# A nanobody against a nucleotidyltransferase domain-containing protein

A helical glutamate, with a leucine on one side and an arginine on the other, marks this site on the target, a nucleotidyltransferase domain-containing protein from the PVC group. The binder is a 120-residue nanobody. All structures and outcomes here are computed and would need experiments to confirm them.

Target: MIMRQVQQYVDRLADQFHPERVILFGSMAEGRATADSDVDLMVVMAGAQNGADRALEIRRRIPRSFPLDLIVKTPGEVRRGVQDRDGFICSVLERGKVLYEKRR

Starting nanobody: QVQLQESGGGLVQPGGSLRLSCTASESISNFNTMGWYRQISGKERELVARIFLIFEIIDYSDSVKGRFTITRDNTKNTVYLQMNSLKRGDTAVYYCNAKRVVNGKLEDIWGQGTQVTVSS

In silico complex, binder last:
Amino acid sequence: MIMRQVQQYVDRLADQFHPERVILFGSMAEGRATADSDVDLMVVMAGAQNGADRALEIRRRIPRSFPLDLIVKTPGEVRRGVQDRDGFICSVLERGKVLYEKRR
Amino acid sequence: QVQLQESGGGLVQPGGSLRLSCTASESISNFNTMGWYRQISGKERELVARIFLIFEIIDYSDSVKGRFTITRDNTKNTVYLQMNSLKRGDTAVYYCNAKRVVNGKLEDIWGQGTQVTVSS
Repeated sequence: MIMRQVQQYVDRLADQFHPERVILFGSMAEGRATADSDVDLMVVMAGAQNGADRALEIRRRIPRSFPLDLIVKTPGEVRRGVQDRDGFICSVLERGKVLYEKRR
Repeated sequence: QVQLQESGGGLVQPGGSLRLSCTASESISNFNTMGWYRQISGKERELVARIFLIFEIIDYSDSVKGRFTITRDNTKNTVYLQMNSLKRGDTAVYYCNAKRVVNGKLEDIWGQGTQVTVSS
């Protein structure tokens, strides 16, 4: 299990980007990961309306030792996803594991 | 195994109110989602209201929005559904549901259900 390396990555991410939350989802969060599985992270942070650009910036600035899929959403996008019953957003919230949560 | 105990169902007149309670056998702060579903006779179970506890985001079905309120009390391990302005169409068995991930497995836990009947 590479969860220690994932948590170290998330801690560095949080120190540099100050997200509201980082949520692990997908096969690793659900206990069905294989050796070829990516680490799937949703980073929730204010001011990230261009999430794809923000994800590229995070990937460029923070080195990793594992395959990573990284998705960046604003808190507003998460709330709208729930309101619209977006299957992906709702699944992440139902099945994901919080690896970082900003204190107050 | 986590158990959910519902209470508060019953018979009420149209326009009346009821408050449902769902008490978990352990801390509800450990769940990803808690909520209420209902099964109207002859129909499939449908969402009424749920709380996504990761962000404390509340999701109501359109049919109950503005009339029903979901709340929680972590100190009592209880989730409530306040049902106001009840209509005959709200008659159903109401089920409490809780979801969490334990050791990478999704636990999807249901109560036994409580009958709500709206009739004059």

Numbering is sequential along each chain, not an antibody scheme. That glutamate, target Glu94, meets binder Asn32 and Arg50, while the nanobody's CDR2 loop covers the hydrophobic surface nearby. Each design mutates the running best, initially the starting nanobody, and is compared with it.

## F55L

Q: What does F55L do in CDR2?

A: The calculation favors it, and it becomes the running best. Phenylalanine contacts target Arg21, Ile23, Val44, Val78 and Leu93. Leucine keeps Arg21, Ile23 and Leu93, and binder Ile54 gains target Ile23. The smaller hydrophobe may let the loop settle more comfortably.

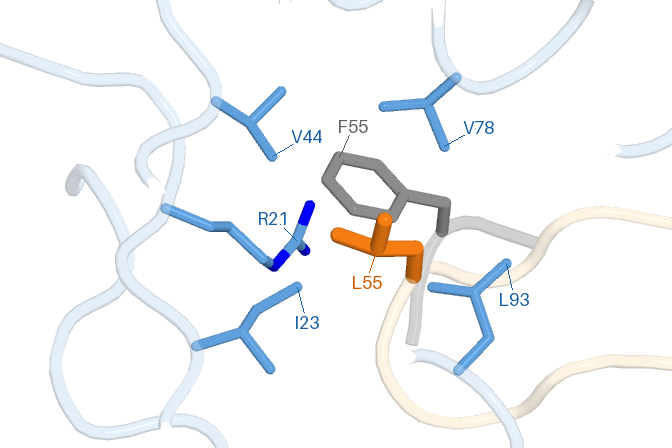
F55L beside target Arg21, Ile23, Val44, Val78 and Leu93, with the old side chain gray, the new one orange and target residues blue. Dashes in these pictures mark polar contacts in a single prediction; some don't hold up in repeat predictions, and the text doesn't count them.

## I28L

Q: How does I28L, in CDR1, compare?

A: The calculation has no real preference, so the running best stands. Neither isomer makes lasting contact with the target.

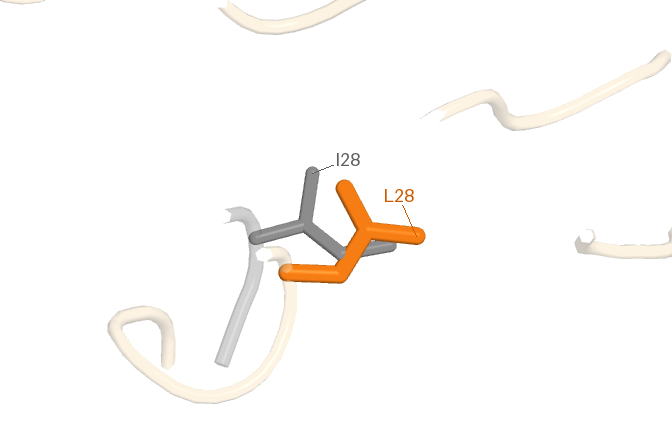
I28L, with no target residue near enough to draw.

## I54F/I57Y

Q: What follows from I54F/I57Y in CDR2?

A: The pair is strongly disfavored and dropped. Binder Ile54 lies against target Ile23, Leu93, Gly96 and Val98, and binder Ile57 against target Arg79 and Val82. The mutant cannot be docked reliably, so its contacts are unknown. Aromatic rings may be too bulky here, but this design cannot apportion blame.

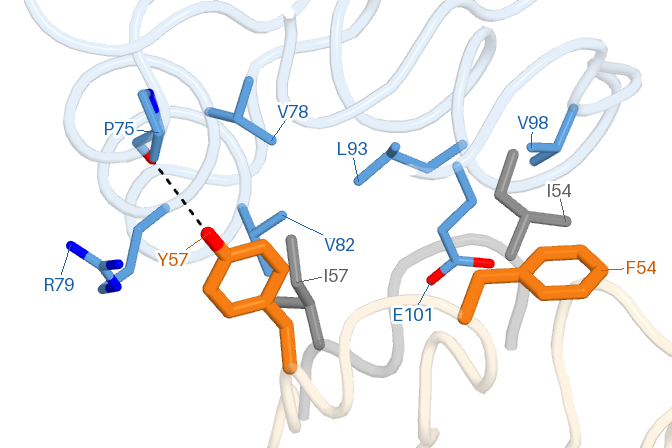
I54F/I57Y with target Val78, Arg79, Val82, Leu93 and Val98.

## I58P

Q: How does I58P fare in CDR2?

A: It is favored and joins F55L in the running best. Isoleucine has no lasting target contact, and proline only grazes target Val82, so contacts explain little. Proline restricts the backbone and may steady the neighboring binder residues Ile57 and Asp59.

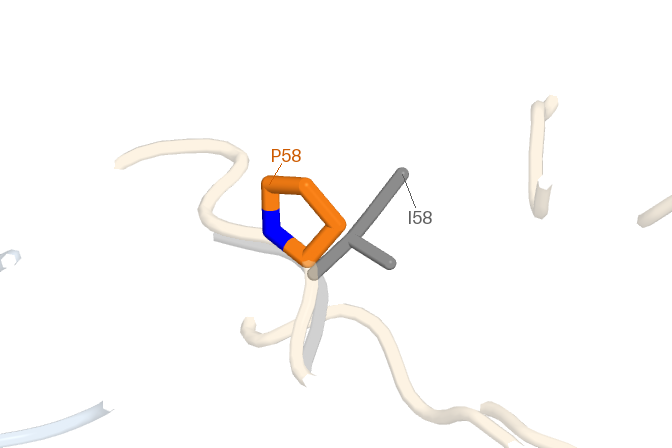
I58P, with no target residue within drawing range.

## L55K/D59I

Q: What about L55K/D59I, both in CDR2?

A: The calculation strongly disfavors the pair, which is discarded. In the running best, binder Leu55 now meets target Arg21, Val44 and Val78, while binder Asp59 touches target Val82 and forms a salt bridge with Arg85. No dependable binding arrangement emerges for the mutant. Lysine plausibly suits neither the valines nor the positive Arg21, though its effect is not isolated.

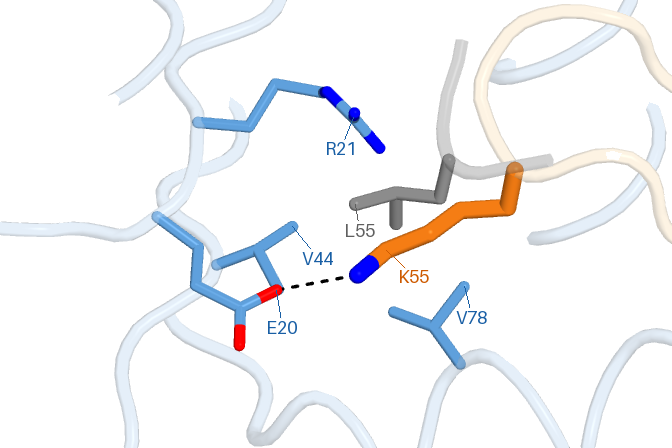
L55K with target Glu20, Arg21, Val44 and Val78.

## R50L

Q: What is the effect of R50L in CDR2?

A: It is heavily disfavored, and arginine stays. Binder Arg50 forms a salt bridge with target Glu94 but sits near the like-charged Arg85. Leucine engages neither. Binder Asn32 gains target Arg95, but binder Phe52, Asp59 and Leu106 lose contact with target Cys90, Arg85 and Arg95, respectively. The bridge apparently outweighs the repulsion and helps position the interface.

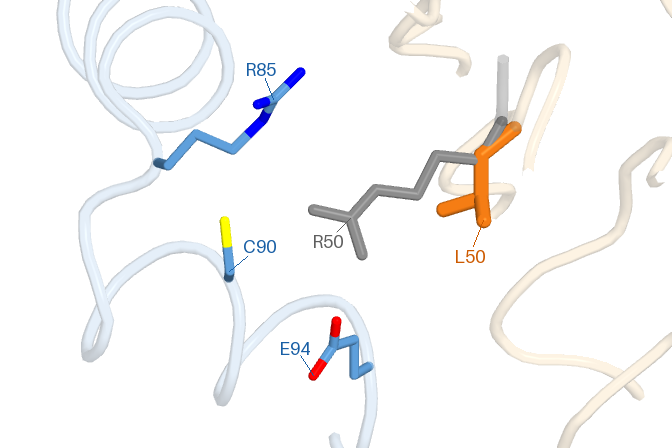
R50L with target Arg85, Cys90 and Glu94.

## I57T

Q: Where does I57T leave CDR2?

A: This design is disfavored and set aside. Isoleucine spans target Val78, Arg79 and Val82, whereas threonine reaches only Val82. It shares isoleucine's branching but is probably too short and polar to cover this helix.

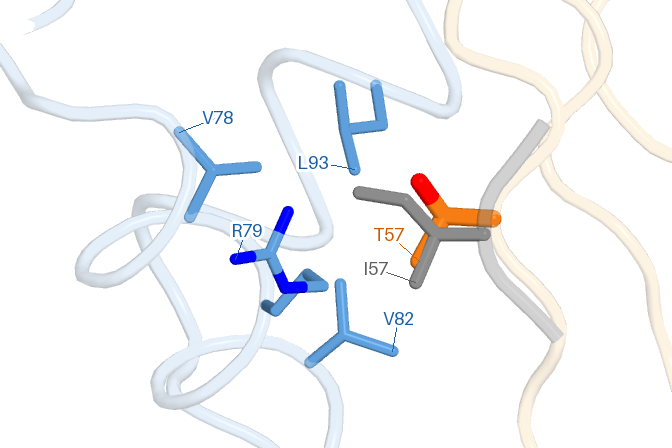
I57T with target Val78, Arg79, Val82 and Leu93.

## I54V/N103D

Q: What happens with I54V in CDR2 and N103D in CDR3?

A: The calculation disfavors I54V/N103D, so neither is kept. Valine preserves isoleucine's backbone hydrogen bond to target Arg21 and its contacts with Ile23, Leu93 and Val98. Aspartate, like asparagine, just brushes target Glu30. Unchanged contacts leave the result unexplained, although looser packing or repulsion from Glu30 could contribute.

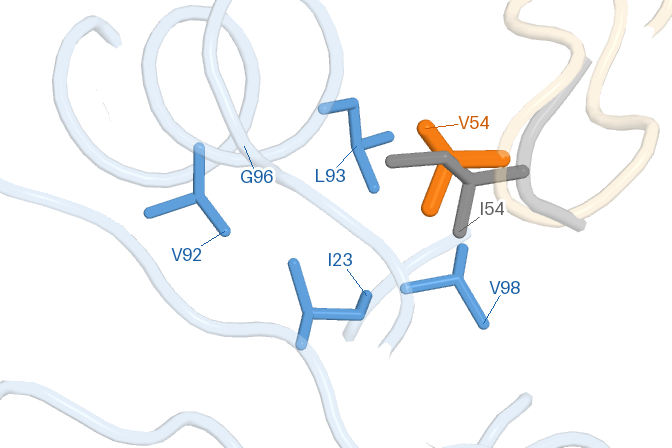
I54V with target Ile23, Val92, Leu93, Gly96 and Val98.

## F52M/D59E

Q: How is F52M/D59E judged in CDR2?

A: It is strongly disfavored and goes no further. Methionine touches the same target residues as phenylalanine: Val82, Cys90, Leu93 and Glu94. Glutamate keeps the bridge to target Arg85 but loses Val82. Binder Thr33 gains target Glu94 and binder Arg50 leaves target Arg85, while binder Leu106 loses target Arg95. Losing the rigid ring, lengthening the acid, or both may unsettle the fit.

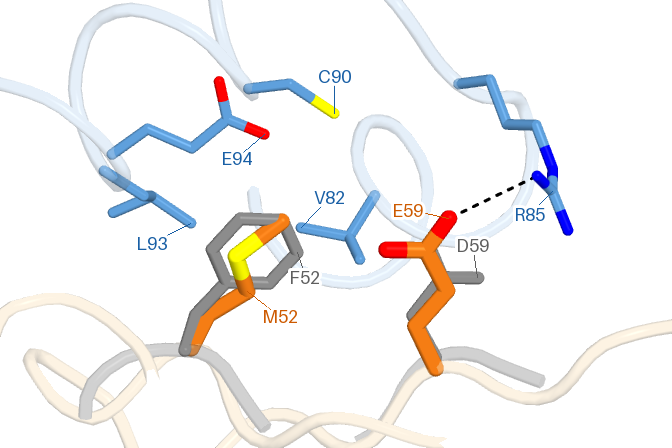
F52M/D59E with target Val82, Arg85, Cys90, Leu93 and Glu94.

## I54P

Q: What comes of I54P in CDR2?

A: The calculation disfavors it, and isoleucine remains. Proline retains the backbone hydrogen bond to target Arg21 and contact with Leu93 and Val98, but misses Ile23. Binder Leu106 also loses target Arg95. The compact ring probably fills this hydrophobic spot less well.

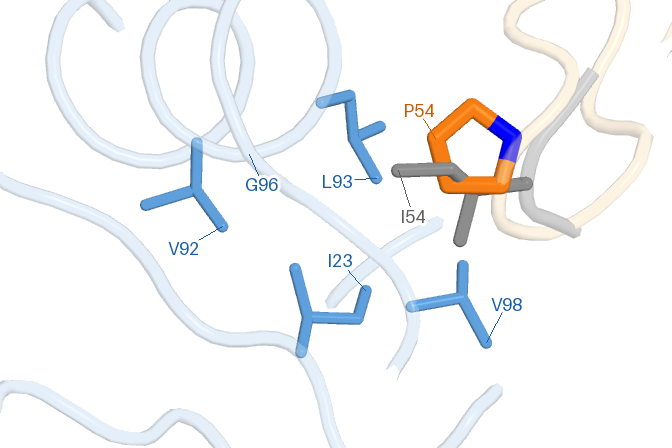
I54P with target Ile23, Val92, Leu93, Gly96 and Val98.

## I57Y

Q: How does I57Y do alone?

A: It is strongly disfavored and not adopted. Tyrosine keeps target Arg79 but loses isoleucine's contacts with Val78 and Val82, suggesting that the ring cannot nestle against the valines. This mutation could by itself account for the I54F/I57Y result.

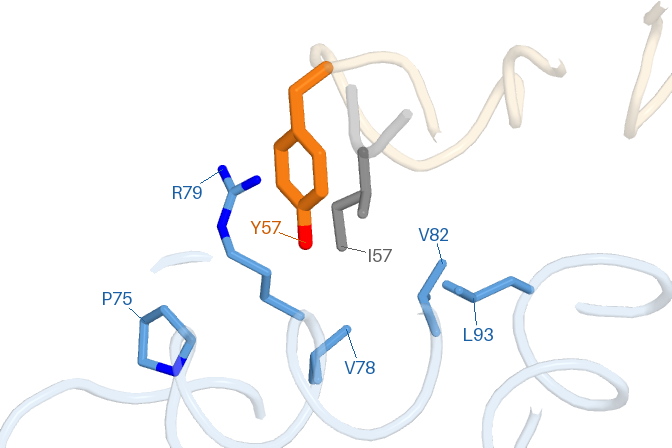
I57Y with target Pro75, Val78, Arg79, Val82 and Leu93.

## D59L

Q: What does D59L alone do in CDR2?

A: It comes out about even, so aspartate stays. Leucine gives up the salt bridge but still touches target Val82 and Arg85. Binder Thr33 gains target Glu94, the backbone of binder Pro58 hydrogen-bonds to target Gln83, and binder Arg50 moves away from target Arg85. These changes may offset the lost bridge. The result also hints that lysine is the larger problem in L55K/D59I, though leucine is an imperfect stand-in for isoleucine.

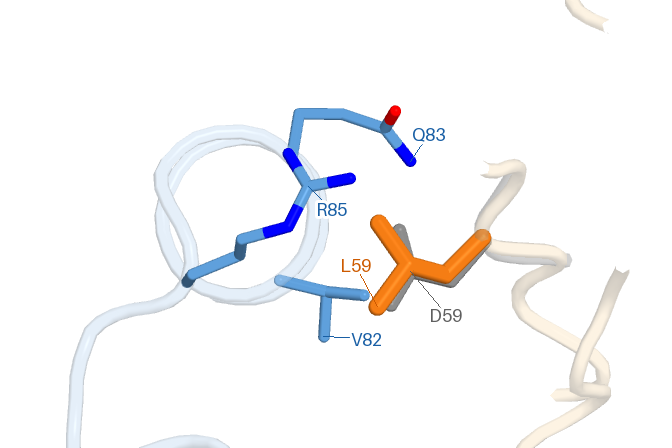
D59L with target Val82, Gln83 and Arg85.

## I57N

Q: And I57N, in the same loop?

A: The calculation strongly disfavors it, leaving the running best unchanged. Asparagine loses target Val78 and only skims Arg79 and Val82. Together with threonine and tyrosine, it suggests that this position needs a nonpolar side chain of about isoleucine's size.

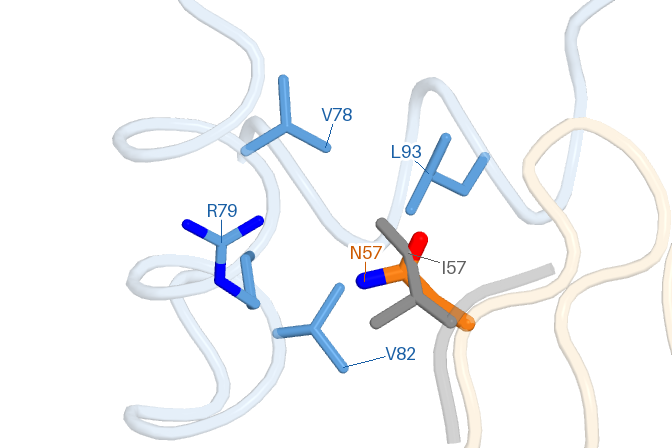
I57N with target Val78, Arg79, Val82 and Leu93.

## K99Y/G104N

Q: What does K99Y/G104N do in CDR3?

A: The pair is disfavored and left behind. Tyrosine rests against target Glu94, which lysine only grazes. Asparagine keeps glycine's backbone hydrogen bond with target Glu30 and adds Gly31 and Arg32, while binder Leu106 loses target Arg95. The added contacts do not explain the outcome. Losing a positive charge near Glu94, or glycine's flexibility, might.

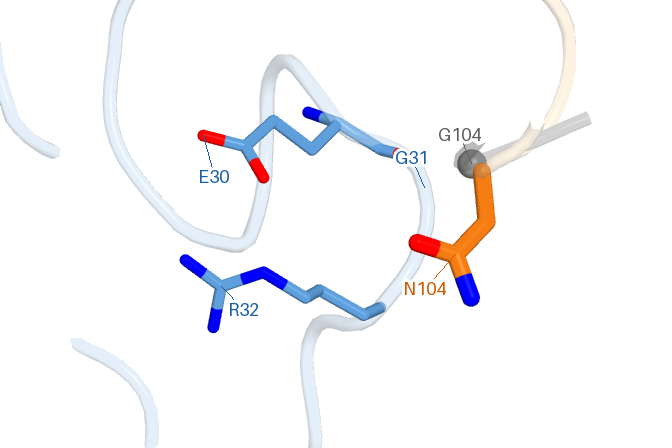
G104N with target Glu30, Gly31 and Arg32.

## L53F/V102R

Q: What about L53F in CDR2 with V102R in CDR3?

A: L53F/V102R is favored by the calculation, and both mutations enter the running best. Neither position holds a target contact before or after. An indirect effect on loop shape or surface charge is possible, and neither mutation can be credited alone.

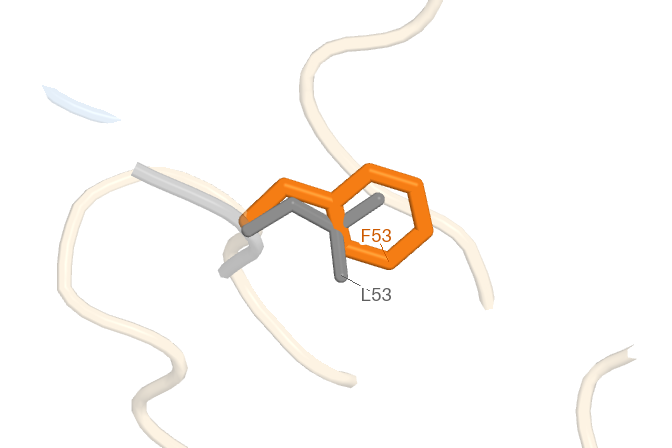
L53F, with no target residue close enough to show.

## L55D

Q: How does L55D fare in CDR2?

A: It is strongly disfavored, and leucine is retained. Aspartate keeps contact with target Arg21 and forms a salt bridge with it, but abandons Val44 and Val78. Binder Val101 and Gly104 also lose their links to target Glu30. The bridge seems a poor trade for hydrophobic coverage.

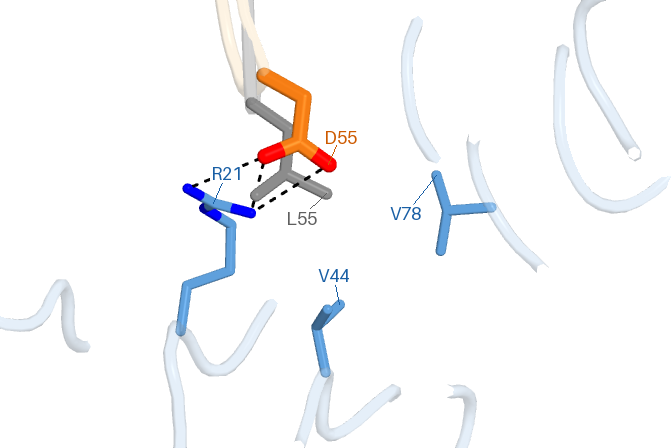
L55D with target Arg21, Val44 and Val78.

## What this target wants

The overall best design carries L53F/F55L/I58P/V102R. The calculation strongly favors it over the start and predicts its interface with confidence.

Final nanobody: QVQLQESGGGLVQPGGSLRLSCTASESISNFNTMGWYRQISGKERELVARIFFILEIPDYSDSVKGRFTITRDNTKNTVYLQMNSLKRGDTAVYYCNAKRVRNGKLEDIWGQGTQVTVSS

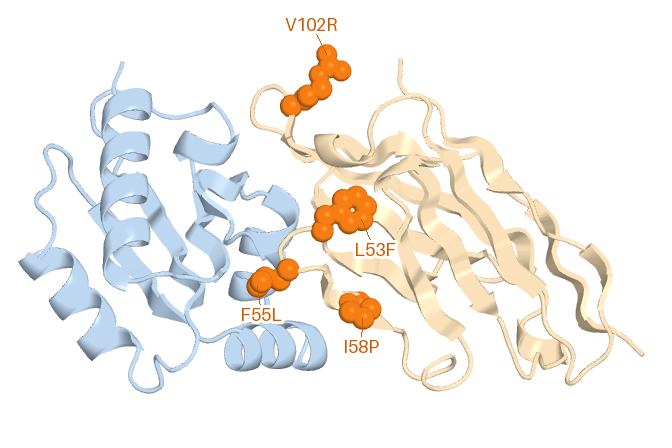
The whole final complex, with the target pale blue, the binder pale orange and side chains that differ from the start as orange spheres.

The predictions favor a closely fitted hydrophobic CDR2. Binder Ile54 covers target Ile23, Leu93 and Val98, and binder Ile57 covers target Val78, Arg79 and Val82. Leucine is preferred to phenylalanine at binder position 55, beside target Arg21, Val44 and Val78. Binder Phe52 lies over target Val82, Cys90, Leu93 and Glu94, though its ring is never tested alone.

Among the polar contacts, the predictions favor keeping binder Arg50 paired with target Glu94, whereas binder position 59 accepts either aspartate or leucine beside target Arg85. Binder Asn32 hydrogen-bonds to the target backbone around Glu94, and CDR3 reaches target Glu30 and Arg95. Positions with little or no contact also matter, as binder Pro58 and the Phe53/Arg102 pair show.

The predictions argue against charge at binder position 55, polar or aromatic replacements at 57, proline at 54 and loss of Arg50. A new salt bridge or extra contacts do not by themselves make a favored design.